Side-chain swaps in a minibinder against a gamma-glutamylcyclotransferase

An arginine on a target loop stood out at this site, with a binder tryptophan, leucine and glutamate gathered around it. The target was a glutathione-specific gamma-glutamylcyclotransferase from Alphaproteobacteria, and the binder was a helical protein of 88 residues. Every structure and outcome here came from computer prediction, with nothing measured at the bench.

Target sequence: MTRKYDLALEPDLPPVDYPLPELPEKEDLWIFGYGSLMWRPGFDHLGIEDAQLYGYHRAFCVTSVVHRGTRENPGLVLGLDRGGSCRGKGILCPSDIREPVIDYLYRREMVTSVYRPKMVRIRLLESGAMASALTFVANPGHEQYCGKPSLEEAARIIARAHGRGGPNVEYLKSTLEHLDEFGIADGPLHRIMELIENGI

Starting binder: MSEDLSEEEKKLIYRIAKASLVGAEWAYKSYLKTGGKGSEANRLLYEIKQMVKYAKAYYEKVKDSLSEEIRKILEESIKFFEDFLKSQ

In silico complex, binder last:
């Protein structure tokens, strides 16, 4: 479904000119979270299930130039990068609040357009069912997309960067604490933290 | 006039304002769990500020079309978060 009302014409709001992806008609909507959406969905949902996304993986593939770094000394934040798979959460959005929730998620996730909305296929791990879900993936064409730095390079960047939201290393630490609470293993992220703690 | 909105558009904008305030409520609850300290707390304060900004802008666009009861509810929620943010 393509949004027909262009919210970018509202005088006090940032532009939202990215079209909605094709959505299932009049159904509850799965949202796939790989980061903060997992512990802070931000909307009244019908439930959360463990889920596996195929074709994308969680990675430090996005630079941060305001909150976790500066333009002169950028930090790194998470994105879904193409390839592999990602253990995360499916969050079920009721159909009757779907449009306002999508607008909220766009405002929350697409501040600089480095992320783009995408309908993906996920496996719901409790039921075993496949479902379509909305998520936000890194846009490789965006200037903030940085690909895959080595774990050593990521560690050096994260160790030194700081922005309006605080040190980049605190972002990594908070992320790991939440992943551990959910029992979601992420070896590369743990290795980055290990490198930082050992003085890279 | 490009600012004229259909009744359906006004309802959608109202619902978006409400969703933004729900987002602020979730961020606020998470902020309380941090104890108000650290970089996660700072990021959550920023998110609350942004969601309240969006809610106010959407609300102002449609407030004349809302009942007095709904206006009061939204204004009280916005004021709560604004007072909270000032205290930080």
């Amino acid at each position: 479904m393509t949004r027909k009302y262009d919210l970018a014409l509202e005088p006090d709001l940032p532009p939202v000119d990215y079209p909605l992806p094709e959505l299932p008609e009049k159904e509850d909507l799965w949202i796939f979270g790989y980061g903060s959406l997992m512990w802070r969905p931000g909307f009244d949902h019908l439930g959360i299930e463990d889920a596996q996304l195929y074709g994308y993986h969680r990675a430090f593939c996005v630079t941060s130039v305001v909150h976790r770094g500066t333009r002169e000394n950028p930090g790194l934040v998470l994105g879904l990068d193409r390839g592999g798979s990602c253990r995360g959460k499916g969050i079920l959005c009721p159909s009757d609040i779907r449009e306002p929730v999508i607008d909220y998620l766009y405002r929350r996730e697409m501040v600089t357009s480095v992320y783009r909305p995408k309908m993906v296929r996920i496996r719901l791990l409790e039921s075993g069912a496949m479902a379509s879900a909305l998520t936000f993936v890194a846009n490789p064409g965006h200037e903030q997309y940085c690909g895959k730095p080595s774990l050593e390079e990521a560690a050096r960047i994260i160790a030194r960067a700081h922005g309006r939201g605080g040190p980049n290393v605190e972002y990594l630490k908070s992320t790991l604490e939440h992943l551990d609470e959910f029992g979601i293993a992420d070896g590369p992220l743990h290795r980055i933290m290990e490198l930082i703690e050992n003085g890279i | 006039m490009s600012e004229d909105l259909s009744e359906e558009e006004k309802k959608l904008i109202y619902r978006i304002a409400k969703a933004s305030l729900v987002g602020a409520e979730w961020a606020y609850k998470s902020y309380l769990k941090t104890g108000g300290k650290g970089s996660e707390a700072n990021r959550l304060l920023y998110e609350i500020k942004q969601m309240v900004k969006y809610a106010k802008a959407y609300y102002e666009k449609v407030k004349d079309s809302l009942s007095e009861e709904i206006r009061k509810i939204l204004e009280e929620s916005i004021k709560f978060f604004e007072d909270f943010l000032k205290s930080q």

That arginine was the target's R40. The binder's first helix lay against its loop and around target P100, while the second ran past target R68, Y104 and R107. Each round made swaps in the template, the best design so far, and was judged against it.

1. E40K reversed the charge of a second-helix glutamate that grazed target W39, R68 and S174. Predicted binding was far weaker, and the binder could not be placed reliably. A lysine here was probably repelled by target R68.

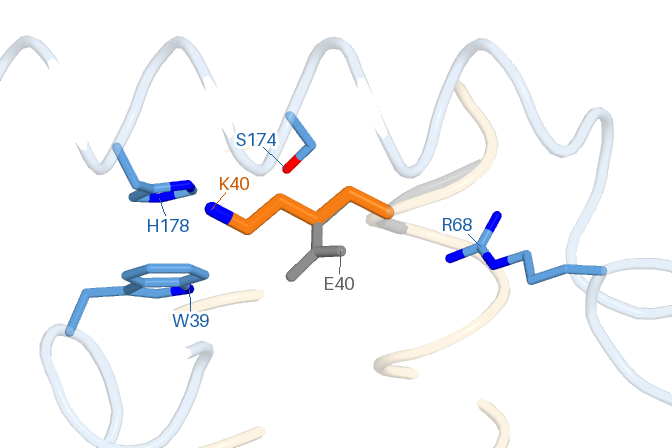
E40K overlaid on the template's pose near target W39, R68 and S174, with the old side chain gray, the new one orange and target residues blue. Throughout, dashed lines are the polar contacts of just the one model drawn; the discussion ignores those that don't recur across predictions.

2. S30E replaced a first-helix serine that brushed target R40, and S39R replaced a second-helix serine that hydrogen-bonded to target R68 and rested on G166. The pair was expected to hurt greatly, leaving no dependable binding geometry. Setting arginine beside arginine may have been costly, though neither swap was tested alone.

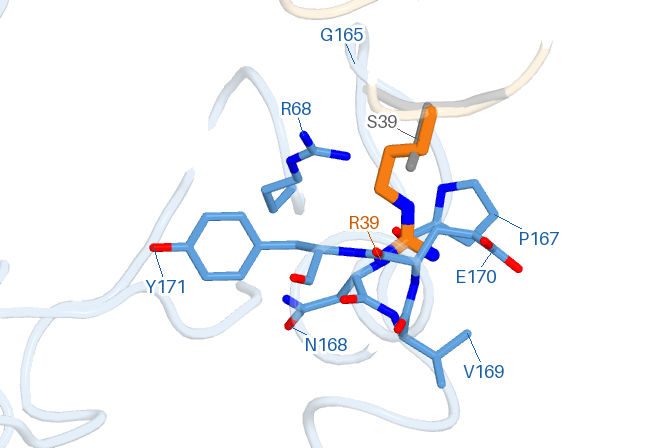
S39R overlaid on the template's pose near target R68, G165 and E170.

3. E40Q neutralized the glutamate near target R68. Also on the second helix, E47D shortened one that formed a salt bridge with target R40, hydrogen-bonded to Y104 and leaned on R108. Together they were computed to be highly unfavorable, and the binder's position became uncertain. Lost charge, shorter reach or both could have been responsible.

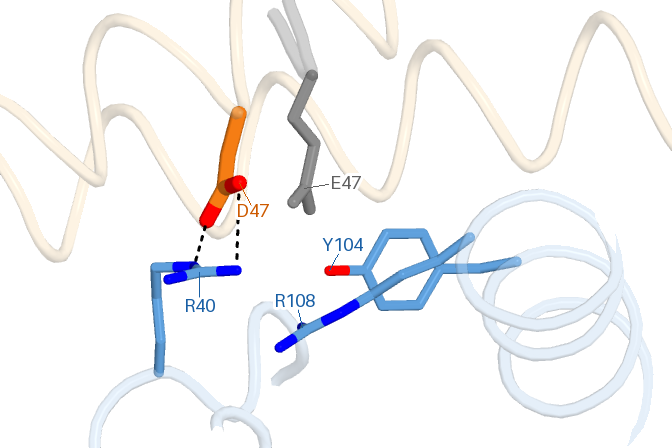
E47D with target R40, Y104 and R108.

4. E3S changed a loop residue with no lasting target contact, while K61M changed a second-helix lysine lying against target E10. These swaps were predicted to diminish binding sharply. No trustworthy complex emerged, and the sparse original contacts did not explain so large a loss.

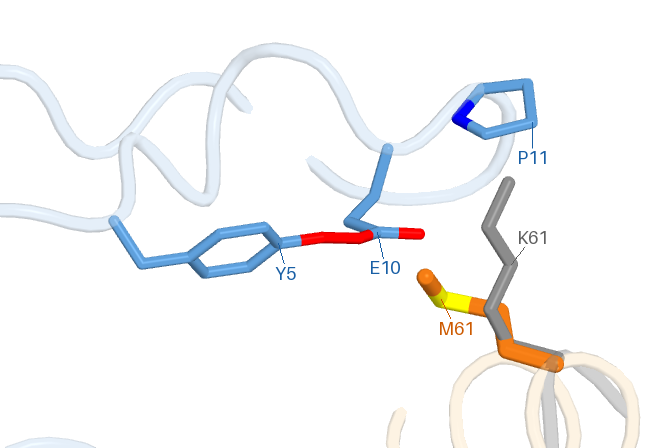
K61M overlaid on the template's pose near target Y5, E10 and P11.

5. G23Y added a ring where the first helix skimmed target G42 and Y104. Y58N removed a second-helix ring that touched target L13 and hydrogen-bonded to D103 and R107. Predicted binding was much weaker, with no clear placement. Crowding at the former glycine and loss of the tyrosine's reach were both plausible causes.

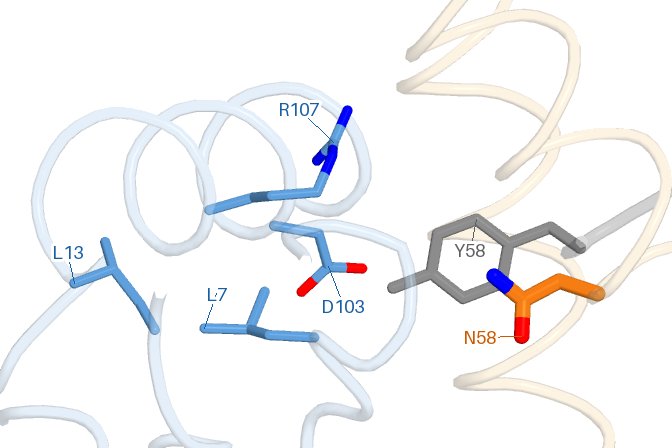
Y58N with target L7, L13, D103 and R107.

6. V22T put a hydroxyl in place of a methyl on a first-helix valine lightly touching target G42, F43 and D44. This was expected to hurt badly, and the binder had no reliable position. Since the side chains were similar in size, the spot beside target F43 probably preferred a nonpolar one.

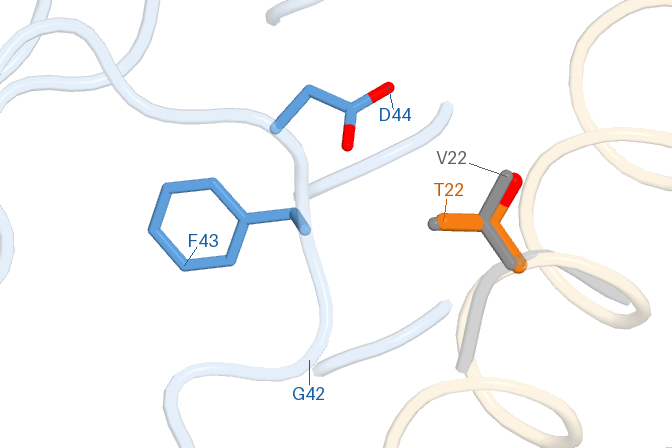
V22T overlaid on the template's pose near target G42, F43 and D44.

7. Y46R and K61V replaced second-helix residues resting on target H67 and E10, respectively. Predicted binding was essentially unchanged, and the template stayed. The binder sat differently, with its R46 forming a salt bridge to target E181 and its V61 meeting target R164. The new contacts may have offset the old ones.

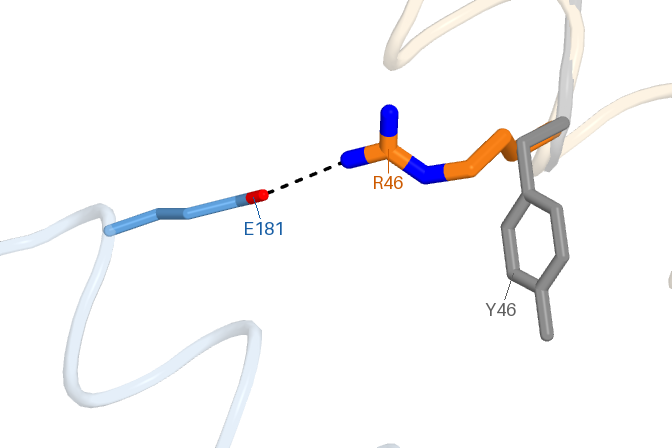
Y46R beside target E181, with the old binder overlaid on the new pose.

8. E3D shortened the loop glutamate that lacked a steady partner, and S30E again replaced the serine near target R40. The combination was computed to be very unfavorable, without a credible bound arrangement. Suspicion fell on S30E, shared with round 2, despite its potential attraction to the arginine, but it was never isolated.

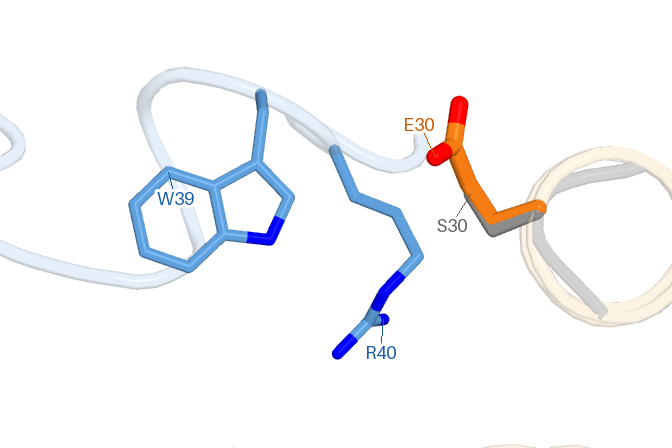
S30E overlaid on the template's pose near target W39 and R40.

9. S39D put an acid in place of the serine hydrogen-bonded to target R68, and Y46Q removed the ring against target H67. Binding was predicted to diminish steeply, and the docking was uncertain. The serine's niche may have suited neither charge, or losing the ring may have mattered.

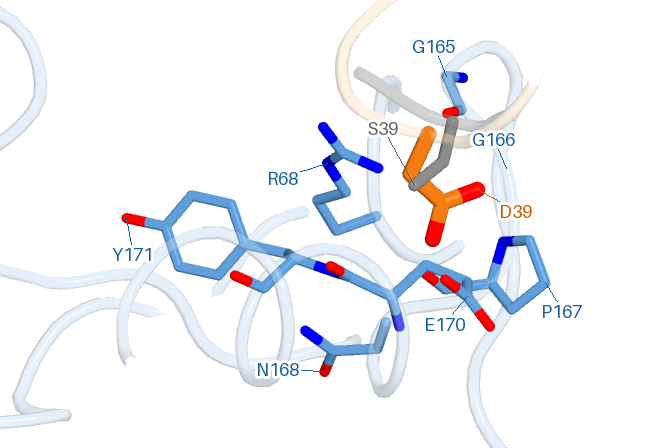
S39D overlaid on the template's pose near target R68, G166 and E170.

10. R43E reversed the charge of a second-helix arginine close to target R40 and R68. It was predicted to boost binding, and this variant became the template. Binder E43 formed a salt bridge with target R68, likely turning repulsion into attraction. Binder E40 also gained hydrogen bonds to target S174 and H178, while binder N42 lost touch with target G165.

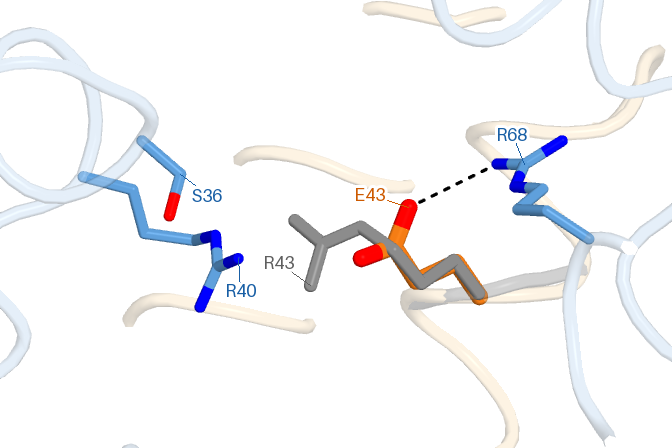
R43E with target S36, R40 and R68.

11. S20F in the first helix and I73E in the third changed residues with no consistent target contact. The pair was expected to help, and both were carried forward. Binder F20 settled against target Y104 and R107, while E73 still had no steady partner, making the ring the likelier, though unproven, contributor. Elsewhere, binder A57 met target L9, binder Y54 left target L13, and binder Y58 lost its hydrogen bond to target R107.

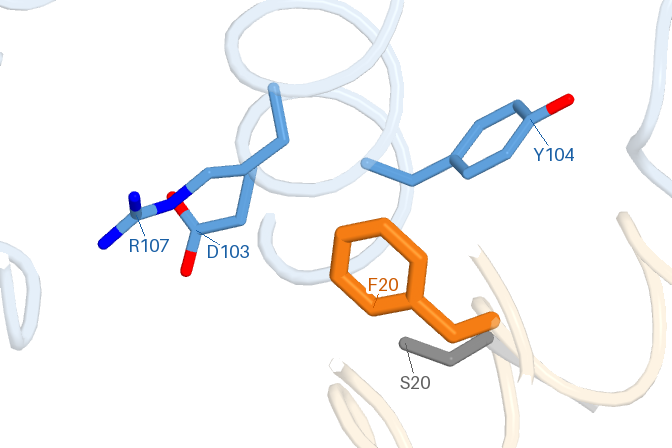
S20F with target D103, Y104 and R107.

12. E40Y replaced the glutamate now hydrogen-bonded to target S174 and H178. Predicted binding was weaker. The tyrosine still lay against target H178 but hydrogen-bonded to W39 instead, and binder A57 slipped off target L9. As rounds 1 and 3 also suggested, an acid seemed to suit this position near target R68.

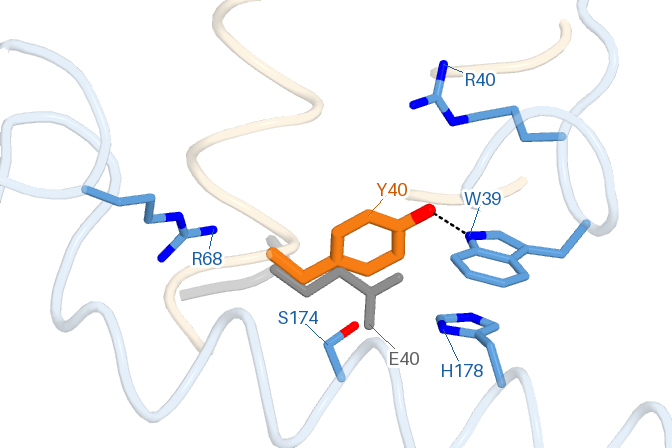
E40Y with target W39, R68, S174 and H178.

13. G23T enlarged the glycine beside target G42 and Y104, and Q50W enlarged a second-helix glutamine that just reached target E10. The result was computed to be strongly unfavorable, with the binder's placement unresolved. Like round 5, this hinted at little room around binder G23, although a second swap clouded each case.

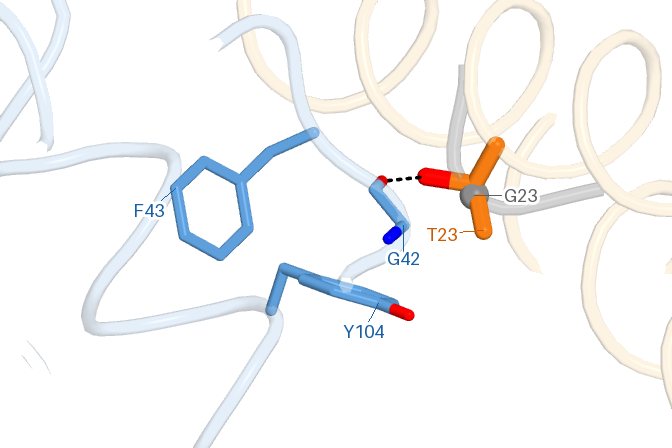
G23T with target G42, F43 and Y104.

14. I16K replaced a first-helix isoleucine nestled against target P100 and D103, while K61H replaced a lysine that by now had no regular contact. Predicted binding was stronger, and both joined the template. Binder K16 kept the contact with target P100 and formed a salt bridge with D103, perhaps outweighing repulsion from nearby target R3. Binder H61 only grazed target A8, though its share was unknown. Binder L12, F20 and Y54 gained packing with target P100, D103 and L13, respectively.

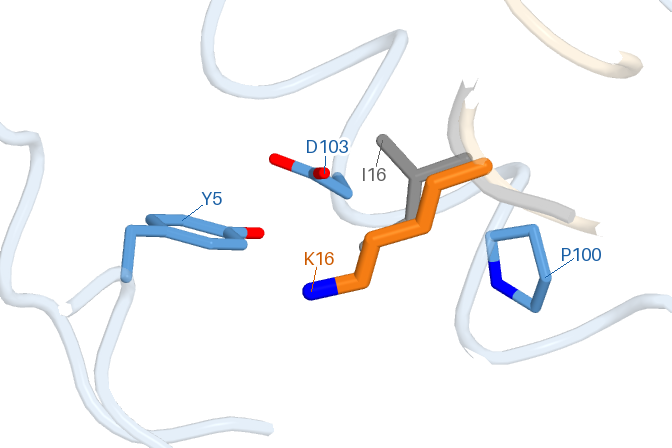
I16K with target Y5, P100 and D103.

15. A27I and A57W enlarged alanines in the first and second helices that faintly touched target R40 and L9, respectively. They were expected to hurt substantially. Binder I27 still only brushed target R40, binder W57 lay against target L7 and E10, and binder L5 reached target Y5. These added contacts left the loss unexplained.

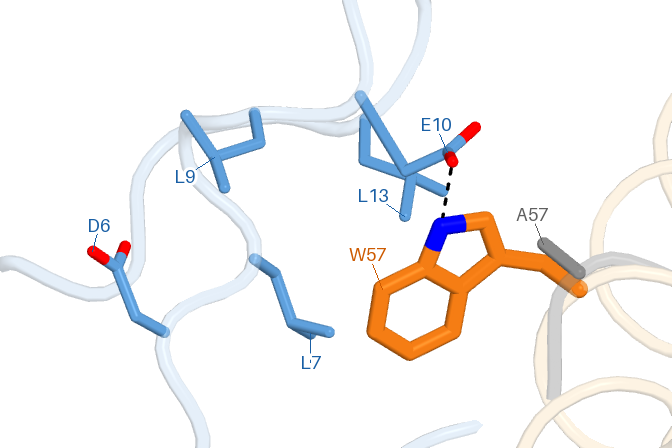
A57W with target L7, L9 and E10.

16. K16L replaced the lysine paired with target D103, and W26A trimmed a first-helix tryptophan spread across target R40, P41, G42, F43 and H45. The swaps were predicted to diminish binding greatly. The binder shifted, its L16 touching target P100 and D103 without a salt bridge and its A26 scarcely reaching the loop. Binder L12 and F20 also parted from target E99 and D103, respectively. Losing the broad ring, the charge pair or both likely mattered.

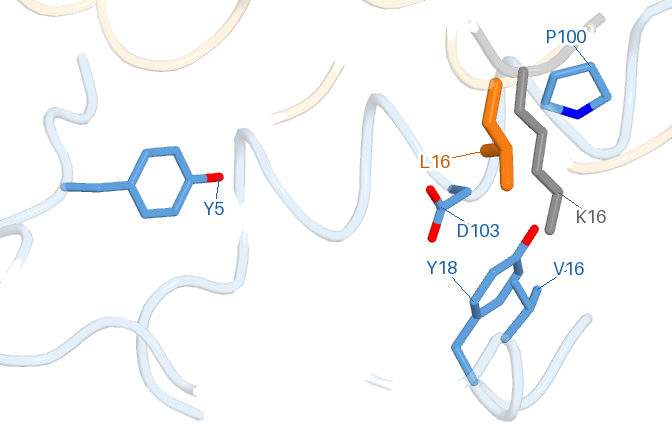
K16L with target Y5, P100 and D103.

The best design came from round 14 and carried I16K, S20F, R43E, K61H and I73E. Its interface was confidently modelled, and its predicted binding was far stronger than the starting binder's.

Final binder: MSEDLSEEEKKLIYRKAKAFLVGAEWAYKSYLKTGGKGSEANELLYEIKQMVKYAKAYYEHVKDSLSEEIRKELEESIKFFEDFLKSQ

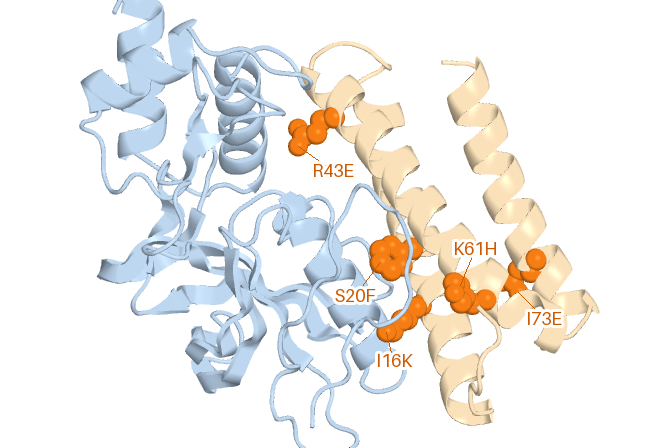
The final complex, with the target pale blue, the binder pale orange and side chains differing from the start as orange spheres.

The predictions favored acids facing the target's basic patch: binder E43 against target R68, E47 against target R40, and E40 hydrogen-bonding to target S174 and H178. A small, neutral binder S39 also engaged target R68. Around target P100, the favored design used the long side chains of binder L12, R15 and K16, with the lysine's charge meeting target D103. Aromatic rings supplied much of the packing: binder W26 on the target's R40 loop, F20 on target Y104 and R107, Y54 on target L13, and Y58 on target L7.

The predictions disfavored positive charge at binder positions 40 and 43, tyrosine at 40 and polar threonine at 22. Paired swaps argued more tentatively against enlarging binder G23, A27 or A57, charging its S30 or S39, and shortening its W26, E47 or Y58.